Target, a peptidoglycan binding-like domain-containing protein from Nostocales: MSANVQTSQSLPTLQSGNTGEAVRYLQRILNCLSYGPVATDANFGPQTETAVKNFQSNYPPLAVDGVVGSQTWWQIVRVFADSSFCNNSAK

Starting nanobody (VHH), numbered sequentially along the chain: QVQLVESGGGLVQPRGSLRLSCAASGFTSSIQNVSWYRQAPGKEREMVSTININNGNTNYSDSVKGRFTISRDNAKNTVYLHMNSLKPEDTAVYYCNAREGNERPWGQGTQVTVSS

Computed backbone of the complex, before any changes:
């Protein structure tokens, strides 16, 4: 499996209790999109779950369940790609 | 066209309390979340707390957790930051920011100064 190839048809489902670098990446995005503050510690805890639920509530018809499945991932990535606020961090 | 106006800042003694208000006007029904940020002189702006307008869930930075409480009054289109046990390190201009779709309107800021 090639590292850093981002062609994924299915990203890992993330939820409370999960750990790892995918969780850290999610936490960084959530902070940048103003759904934090969330510690970027690669541990999916209550702060991260709250941030995910806040995101989901803002994008119907996503389920507000704190679980980052394929539909939530798609929305997060799309909103992140469109955010000039997040992409204008040259300093 | 959402507009945000902060109020409630001022000078306060250490261990004192203040309540900041962020009043929203315009087409507020599309606001998704409201956050408080702060910026001390010479420092980067930092997010302090966030509330989801729909479900009331909150987040706090570690530096304020247990001392600050974010709350909402959706009937008044207002979000509050209740600040207790204030420290000189809390001195900053406090800004509210709303997420409205792809828009990120900011308020003008309100100064909080905690005397040492």
């Amino acid at each position: 499996m090639s590292a850093n190839v981002q062609t994924s048809q299915s990203l890992p489902t993330l939820q409370s209790g999960n750990t790892g670098e995918a969780v850290r990446y999610l936490q960084r995005i959530l902070n940048c999109l103003s759904y934090g503050p969330v510690a970027t510690d690669a541990n999916f805890g209550p702060q991260t779950e709250t941030a995910v639920k806040n995101f989901q509530s803002n994008y119907p018809p996503l389920a507000v369940d704190g679980v980052v499945g394929s539909q939530t991932w798609w929305q997060i990535v799309r909103v992140f790609a469109d955010s000039s606020f997040c992409n204008n961090s040259a300093k | 066209q959402v507009q945000l106006v902060e109020s409630g800042g001022g000078l306060v003694q250490p261990r004192g309390s203040l309540r900041l208000s962020c009043a929203a006007s315009g087409f507020t029904s599309s606001i998704q979340n409201v956050s408080w940020y702060r910026q001390a002189p010479g420092k980067e702006r930092e997010m302090v707390s966030t509330i989801n307008i729909n479900n009331g869930n909150t987040n706090y930075s570690d530096s304020v957790k247990g001392r600050f409480t974010i709350s909402r009054d959706n009937a008044k289109n207002t979000v509050y930051l209740h600040m207790n046990s204030l420290k000189p390190e809390d001195t900053a201009v406090y800004y509210c920011n709303a997420r409205e779709g792809n828009e990120r309107p900011w308020g003008q800021g309100t100064q909080v100064t905690v005397s040492s």

The site combines helix and loop. On the target, helical C32 and L33 lead into a loop carrying S34, Y35, G36 and P37. A helix presents Q47, T50, N54, S57 and N58, and another loop supplies F85. Everything said here about binding, structures and outcomes alike, comes from computational prediction and has not been measured.

In the starting design, CDR1 Q32 and N33 hydrogen-bond to target N58 and the target S34 backbone, respectively. CDR2 lies along the target's polar helix, while framework M47 and S61 rest against target P37. In CDR3, R99 lies on target Y35 and R104 reaches target C32 and F85. All mutations are in the binder, and each variant is built on and compared with the running best, initially this design.

The first variant, T50S with R99N, is predicted to destabilize the complex. Binder T50 in CDR2 originally sits against target G36, and binder R99 against target Y35. The variant has no reliable pose from which to read new contacts. Both mutations remove carbon surface that could cover the target loop, which may explain the loss, but their effects cannot be separated.

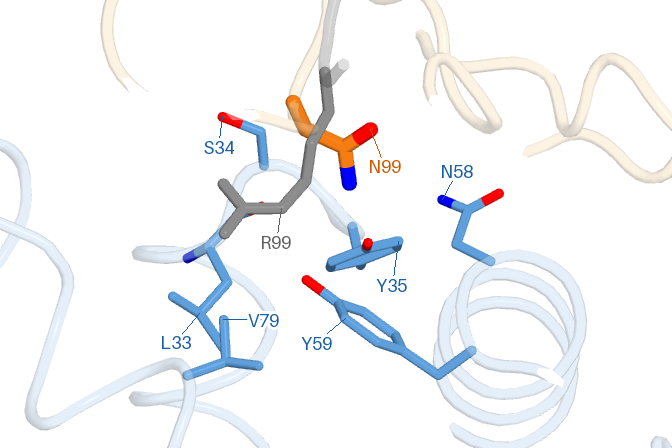
R99N laid onto the starting pose near target L33, S34 and Y35, with the old side chain gray, the new one orange and target residues blue. Here and below, any dashes link polar atoms that lie close in one sampled model; the text counts only contacts that most of the models share.

Combining S35D and N52P is predicted to destabilize the complex severely. Binder S35 in CDR1 only grazes target S34, whereas binder N52 in CDR2 rests on target N54 and hydrogen-bonds to its backbone. The mutated binder cannot be placed with confidence. Proline may distort CDR2, and aspartate brings a charge to the interface, so either could be responsible.

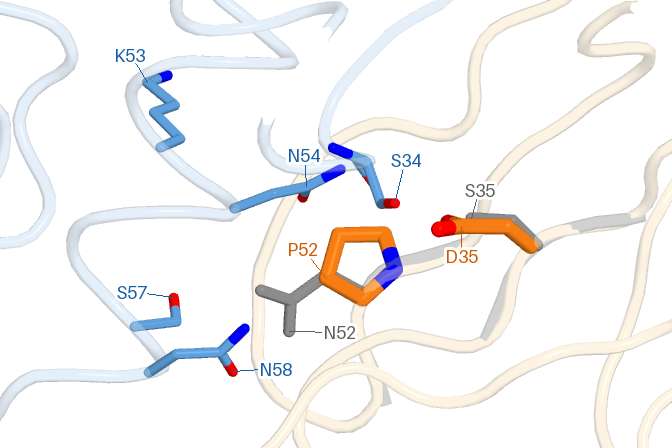
N52P and S35D overlaid on the starting pose, with target S34, N54, S57 and N58.

With N55M and N59F, both in CDR2, the prediction is a much less stable complex. Binder N55 had a hydrogen bond to target S57. Binder N59 bonded to the backbone at target Y35 and Q47 and touched target T50. No dependable pose emerges, but methionine and phenylalanine are poor substitutes for a hydrogen-bonding amide and would probably leave those polar groups without partners.

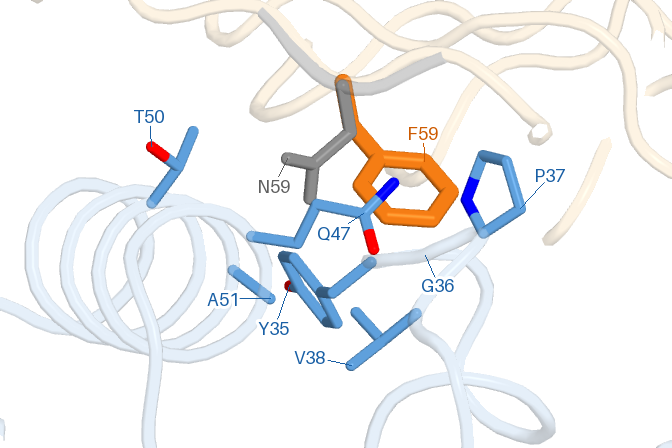
N59F in the starting pose, beside target Y35, Q47 and T50.

The CDR1 pair Q32S and N33K is also predicted to destabilize the complex strongly. Binder Q32 engages target N58 through both its side chain and its backbone, and binder N33 bonds to the target S34 backbone while leaning on target Y35. The variant's placement is uncertain. Serine may be too short to replace glutamine, and lysine too long to replace asparagine.

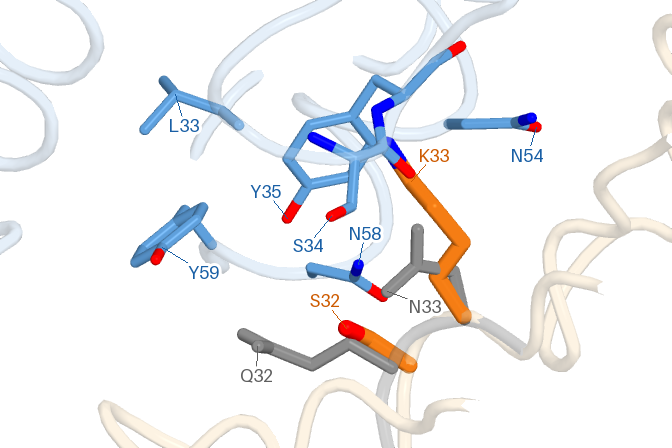
N33K and Q32S superimposed on the starting pose, near target S34, Y35 and N58.

A large predicted destabilization follows from N52H with N57E. These CDR2 asparagines originally meet the target helix, binder N52 at target N54 and binder N57 at target T50. The new side chains have no trustworthy contacts to inspect. Glutamate could be unwelcome near target E49, although histidine's part in the loss is unknown.

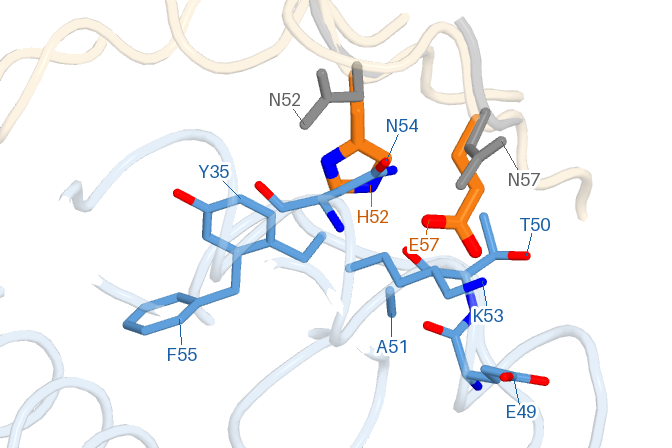
N52H and N57E set onto the starting pose, alongside target E49, T50 and N54.

S35E alone is predicted to leave the complex far less stable. The binder's serine makes only marginal contact with target S34, yet replacing it leaves no convincing pose. So slight a contact does not explain the loss. More likely, the position has little room for a longer side chain or cannot accommodate a charge shielded from water.

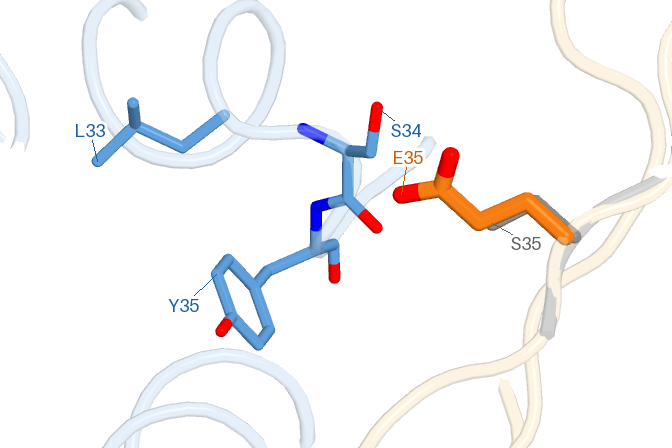
S35E mapped onto the starting pose, next to target L33, S34 and Y35.

Together, N57S and N59W are predicted to destabilize the complex markedly. Binder N57 and N59 both touched target T50, and the latter also bonded to the target backbone. The model finds no clear arrangement for the variant. Both aromatic substitutions at binder 59 have now accompanied large losses, suggesting that a compact amide fits better, though neither was tested alone.

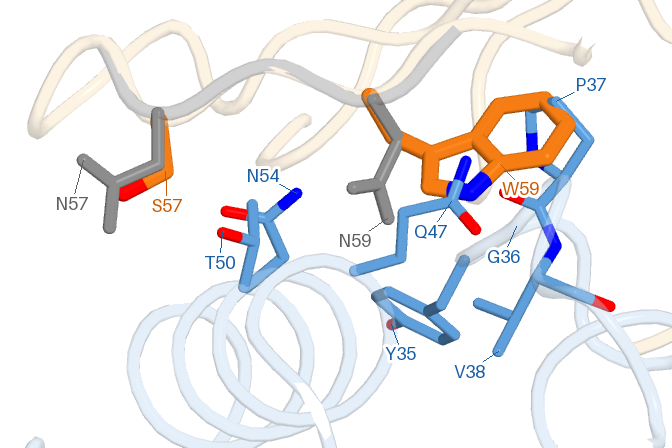
N59W and N57S placed in the starting pose, among target Y35, G36, P37, Q47 and T50.

For S35Q with N52R, the predicted destabilization is again large. Longer side chains replace the binder residues that met target S34 and N54, and the pose becomes unreliable. Glutamine is neutral, so size could matter at binder 35 as well as charge. However, the long, charged arginine could account for the result by itself.

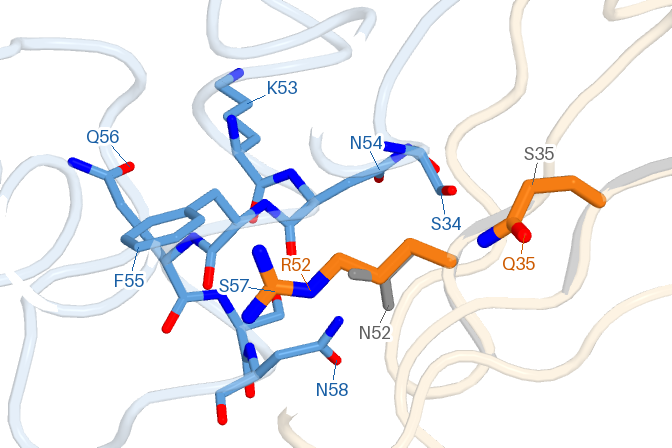
N52R and S35Q overlaid on the starting pose, with target S34, K53, N54 and N58.

Pairing I51Q with R99Y is predicted to make the complex much less stable. Binder I51 in CDR2 has no consistent target contact, while binder R99 lies on target Y35. No secure pose is available for the replacements. Isoleucine at this position usually supports the nanobody's core, so glutamine may disturb CDR2 from within. A rigid tyrosine may also fit badly at binder 99.

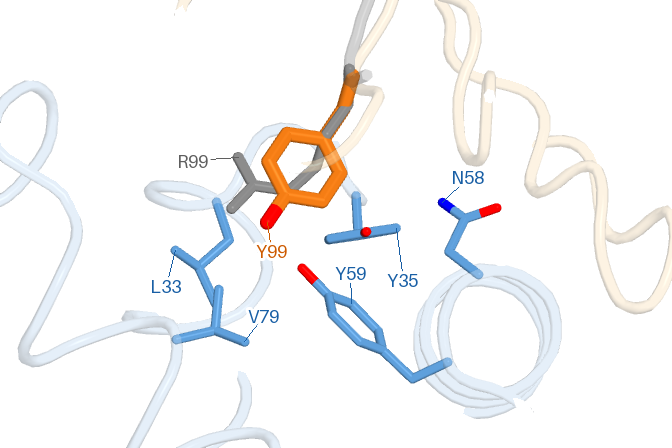
R99Y laid onto the starting pose, near target L33, Y35 and Y59.

On its own, N33F is predicted to destabilize the complex sharply. Phenylalanine cannot make binder N33's hydrogen bond to the target S34 backbone, and with the pose unresolved there is no evidence of compensating contact with target Y35. Taken with the lysine variant, this suggests that the position needs a small polar side chain.

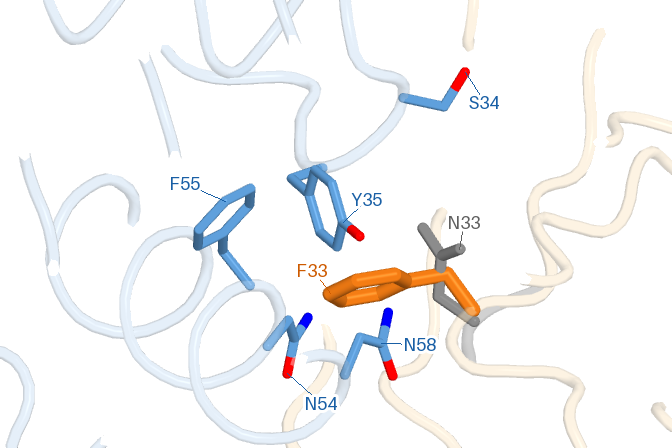
N33F in the starting pose, beside target S34, Y35 and N58.

The single mutation S35D is predicted to destabilize the complex greatly. Binder S35's light touch on target S34 again gives way to an uncertain pose. Aspartate is therefore enough to cause a large loss without N52P, and that earlier pair says little about proline. Every replacement tried at binder 35 is larger than serine, consistent with a tight space.

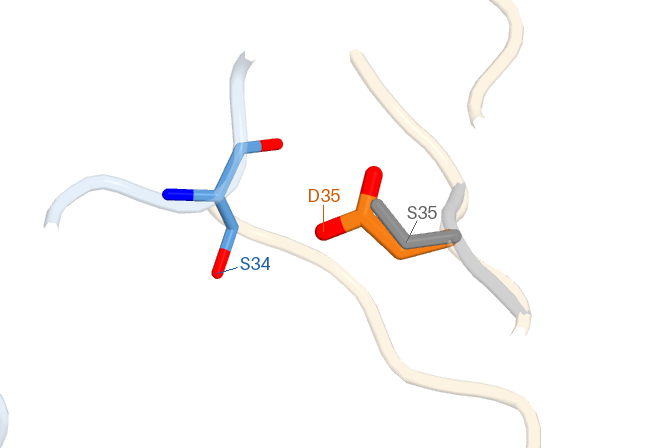
S35D superimposed on the starting pose, opposite target S34.

E103K, in CDR3, is predicted to stabilize the complex and becomes the running best. Neither the glutamate nor the lysine contacts the target steadily. The gain appears nearby, where binder R99 forms hydrogen bonds to target S34 and the target L33 backbone. Reversing the charge may reposition CDR3 or improve longer-range electrostatics, but the contacts do not establish how.

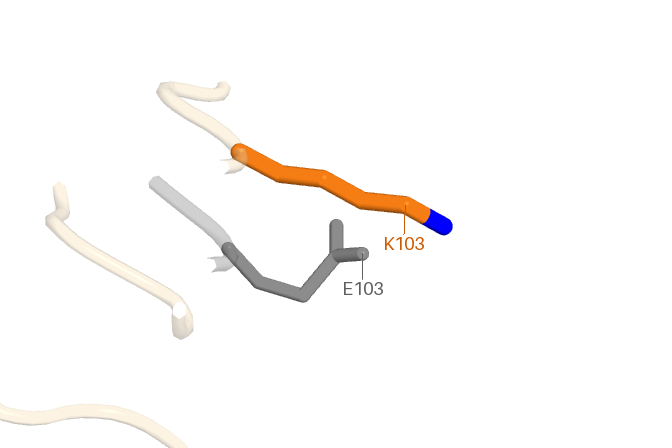
E103K in close-up, with no target residue near enough to be drawn.

Adding R104N to this running best is predicted to destabilize the complex substantially. The CDR3 arginine bonds to the target C32 backbone and lies against target F85, and asparagine keeps only the F85 contact. Binder N33 and R99 also lose hydrogen bonds to target S34, although binder N59 gains contact with target T50. Asparagine is probably too short to reach C32, and losing that anchor may loosen its neighbors.

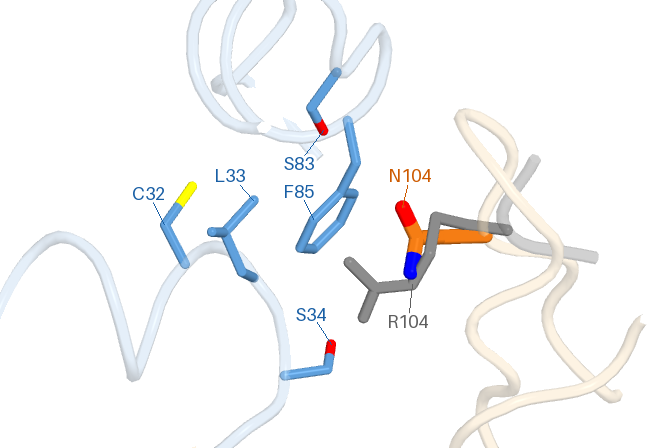
R104N with target C32, S34 and F85.

The CDR2 pair N52F and N57T is predicted to stabilize the complex, and both join E103K in the running best. By this stage binder N52 hydrogen-bonds to target S57 and N58. Phenylalanine gives up those bonds and instead rests against target Y35 and N54. Threonine preserves the hydrogen bond that binder N57 now makes to target N54. Elsewhere, binder N55 loses its bond to target S57, and binder N59 its contact with target G36.

A nonpolar ring covering the target's tyrosine plausibly outweighs polar bonds that compete with water, though neither mutation is isolated. The earlier losses with proline, histidine and arginine, all paired with other mutations, evidently did not make binder N52 indispensable.

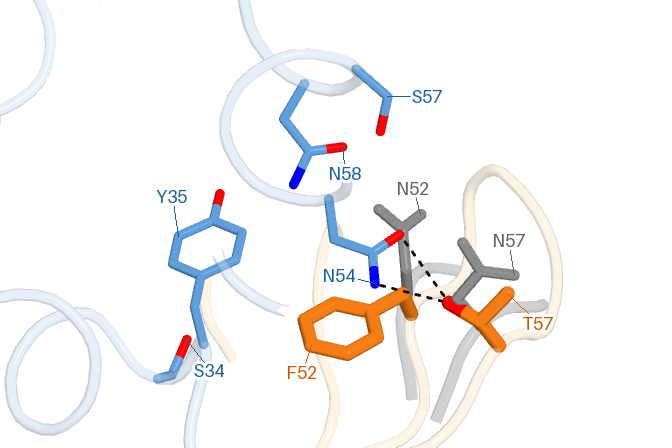
N52F and N57T near target Y35, N54, S57 and N58.

G56D with R99L is predicted to stabilize the complex further, and both are carried forward. Position 56 in CDR2 has no persistent target contact as either glycine or aspartate. Binder R99 had touched target L33 and Y35 and bonded to target S34 and the L33 backbone, whereas leucine nestles against target S34, Y35 and F85. Binder N59 gains a bond to the target Q47 backbone and contacts with target Q47 and T50. Binder N33 loses bonds to target S34 and N58, and binder M47 no longer touches target S34.

A medium-sized aliphatic side chain may fill the space by the target's aromatic rings better than arginine, asparagine or tyrosine. Still, every substitution at binder 99 came with a second mutation, and D56 could contribute indirectly.

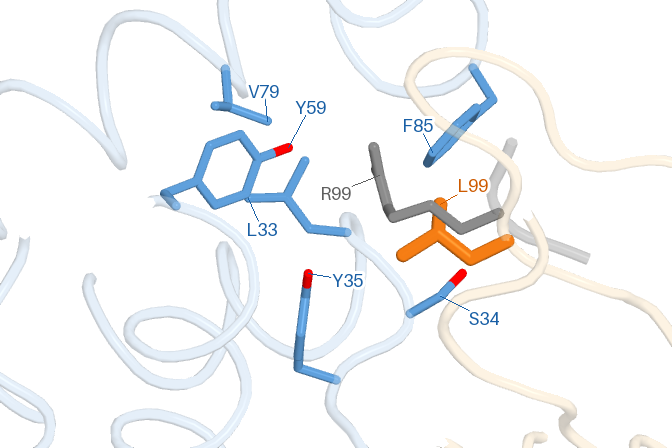
R99L among target L33, S34, Y35 and F85.

R104K is predicted to destabilize the complex heavily, so the running best stands. Lysine retains the arginine's hydrogen bond to target S34 and its contact with target F85, but loses the bond to the target C32 backbone. Binder N59 also slips off target Q47. Positive charge alone is apparently insufficient. Both replacements at binder 104 lose the C32 bond, which points to arginine's reach and broad guanidinium group.

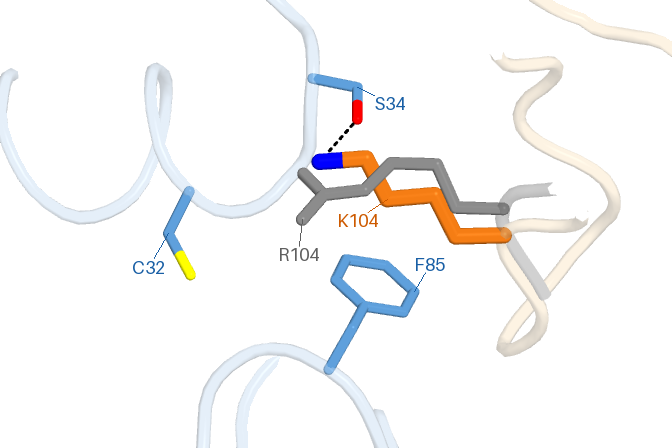
R104K beside target C32, S34 and F85.

The best design overall carries N52F, G56D, N57T, R99L and E103K. Its modelled interface is confident, and it is predicted to form a far more stable complex than the starting design.

Final sequence: QVQLVESGGGLVQPRGSLRLSCAASGFTSSIQNVSWYRQAPGKEREMVSTIFINNDTTNYSDSVKGRFTISRDNAKNTVYLHMNSLKPEDTAVYYCNALEGNKRPWGQGTQVTVSS

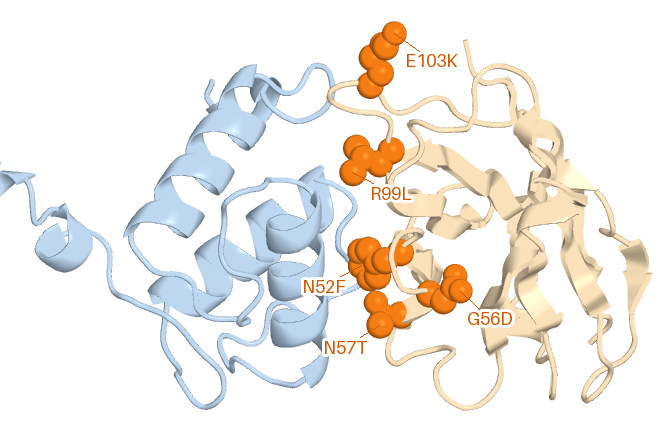
The whole final complex, with the target pale blue, the binder pale orange and side chains that differ from the start as orange spheres.

For this target, the predictions favor nonpolar cover over the aromatic residues, surrounded by well-placed hydrogen bonds. Binder F52 and L99 both meet target Y35, and L99 extends to target F85, although each arrived with a partner mutation. Arginine at binder 104 is the clearest requirement, linking the target C32 backbone, S34 and F85. Lysine is preferred to glutamate at binder 103 despite making no steady contact.

Compact polar side chains suit the rest of the site: binder N33 at the target S34 backbone, binder N59 at the target Q47 backbone, and binder N54, N55 and T57 along target N54, S57 and N58. Framework M47 and S61 keep target P37 covered. The predictions argue against acidic residues at binder 35, phenylalanine at binder 33, and asparagine or lysine at binder 104. On weaker evidence from paired mutations, they also discourage aromatics at binder 59 and glutamine at binder 35.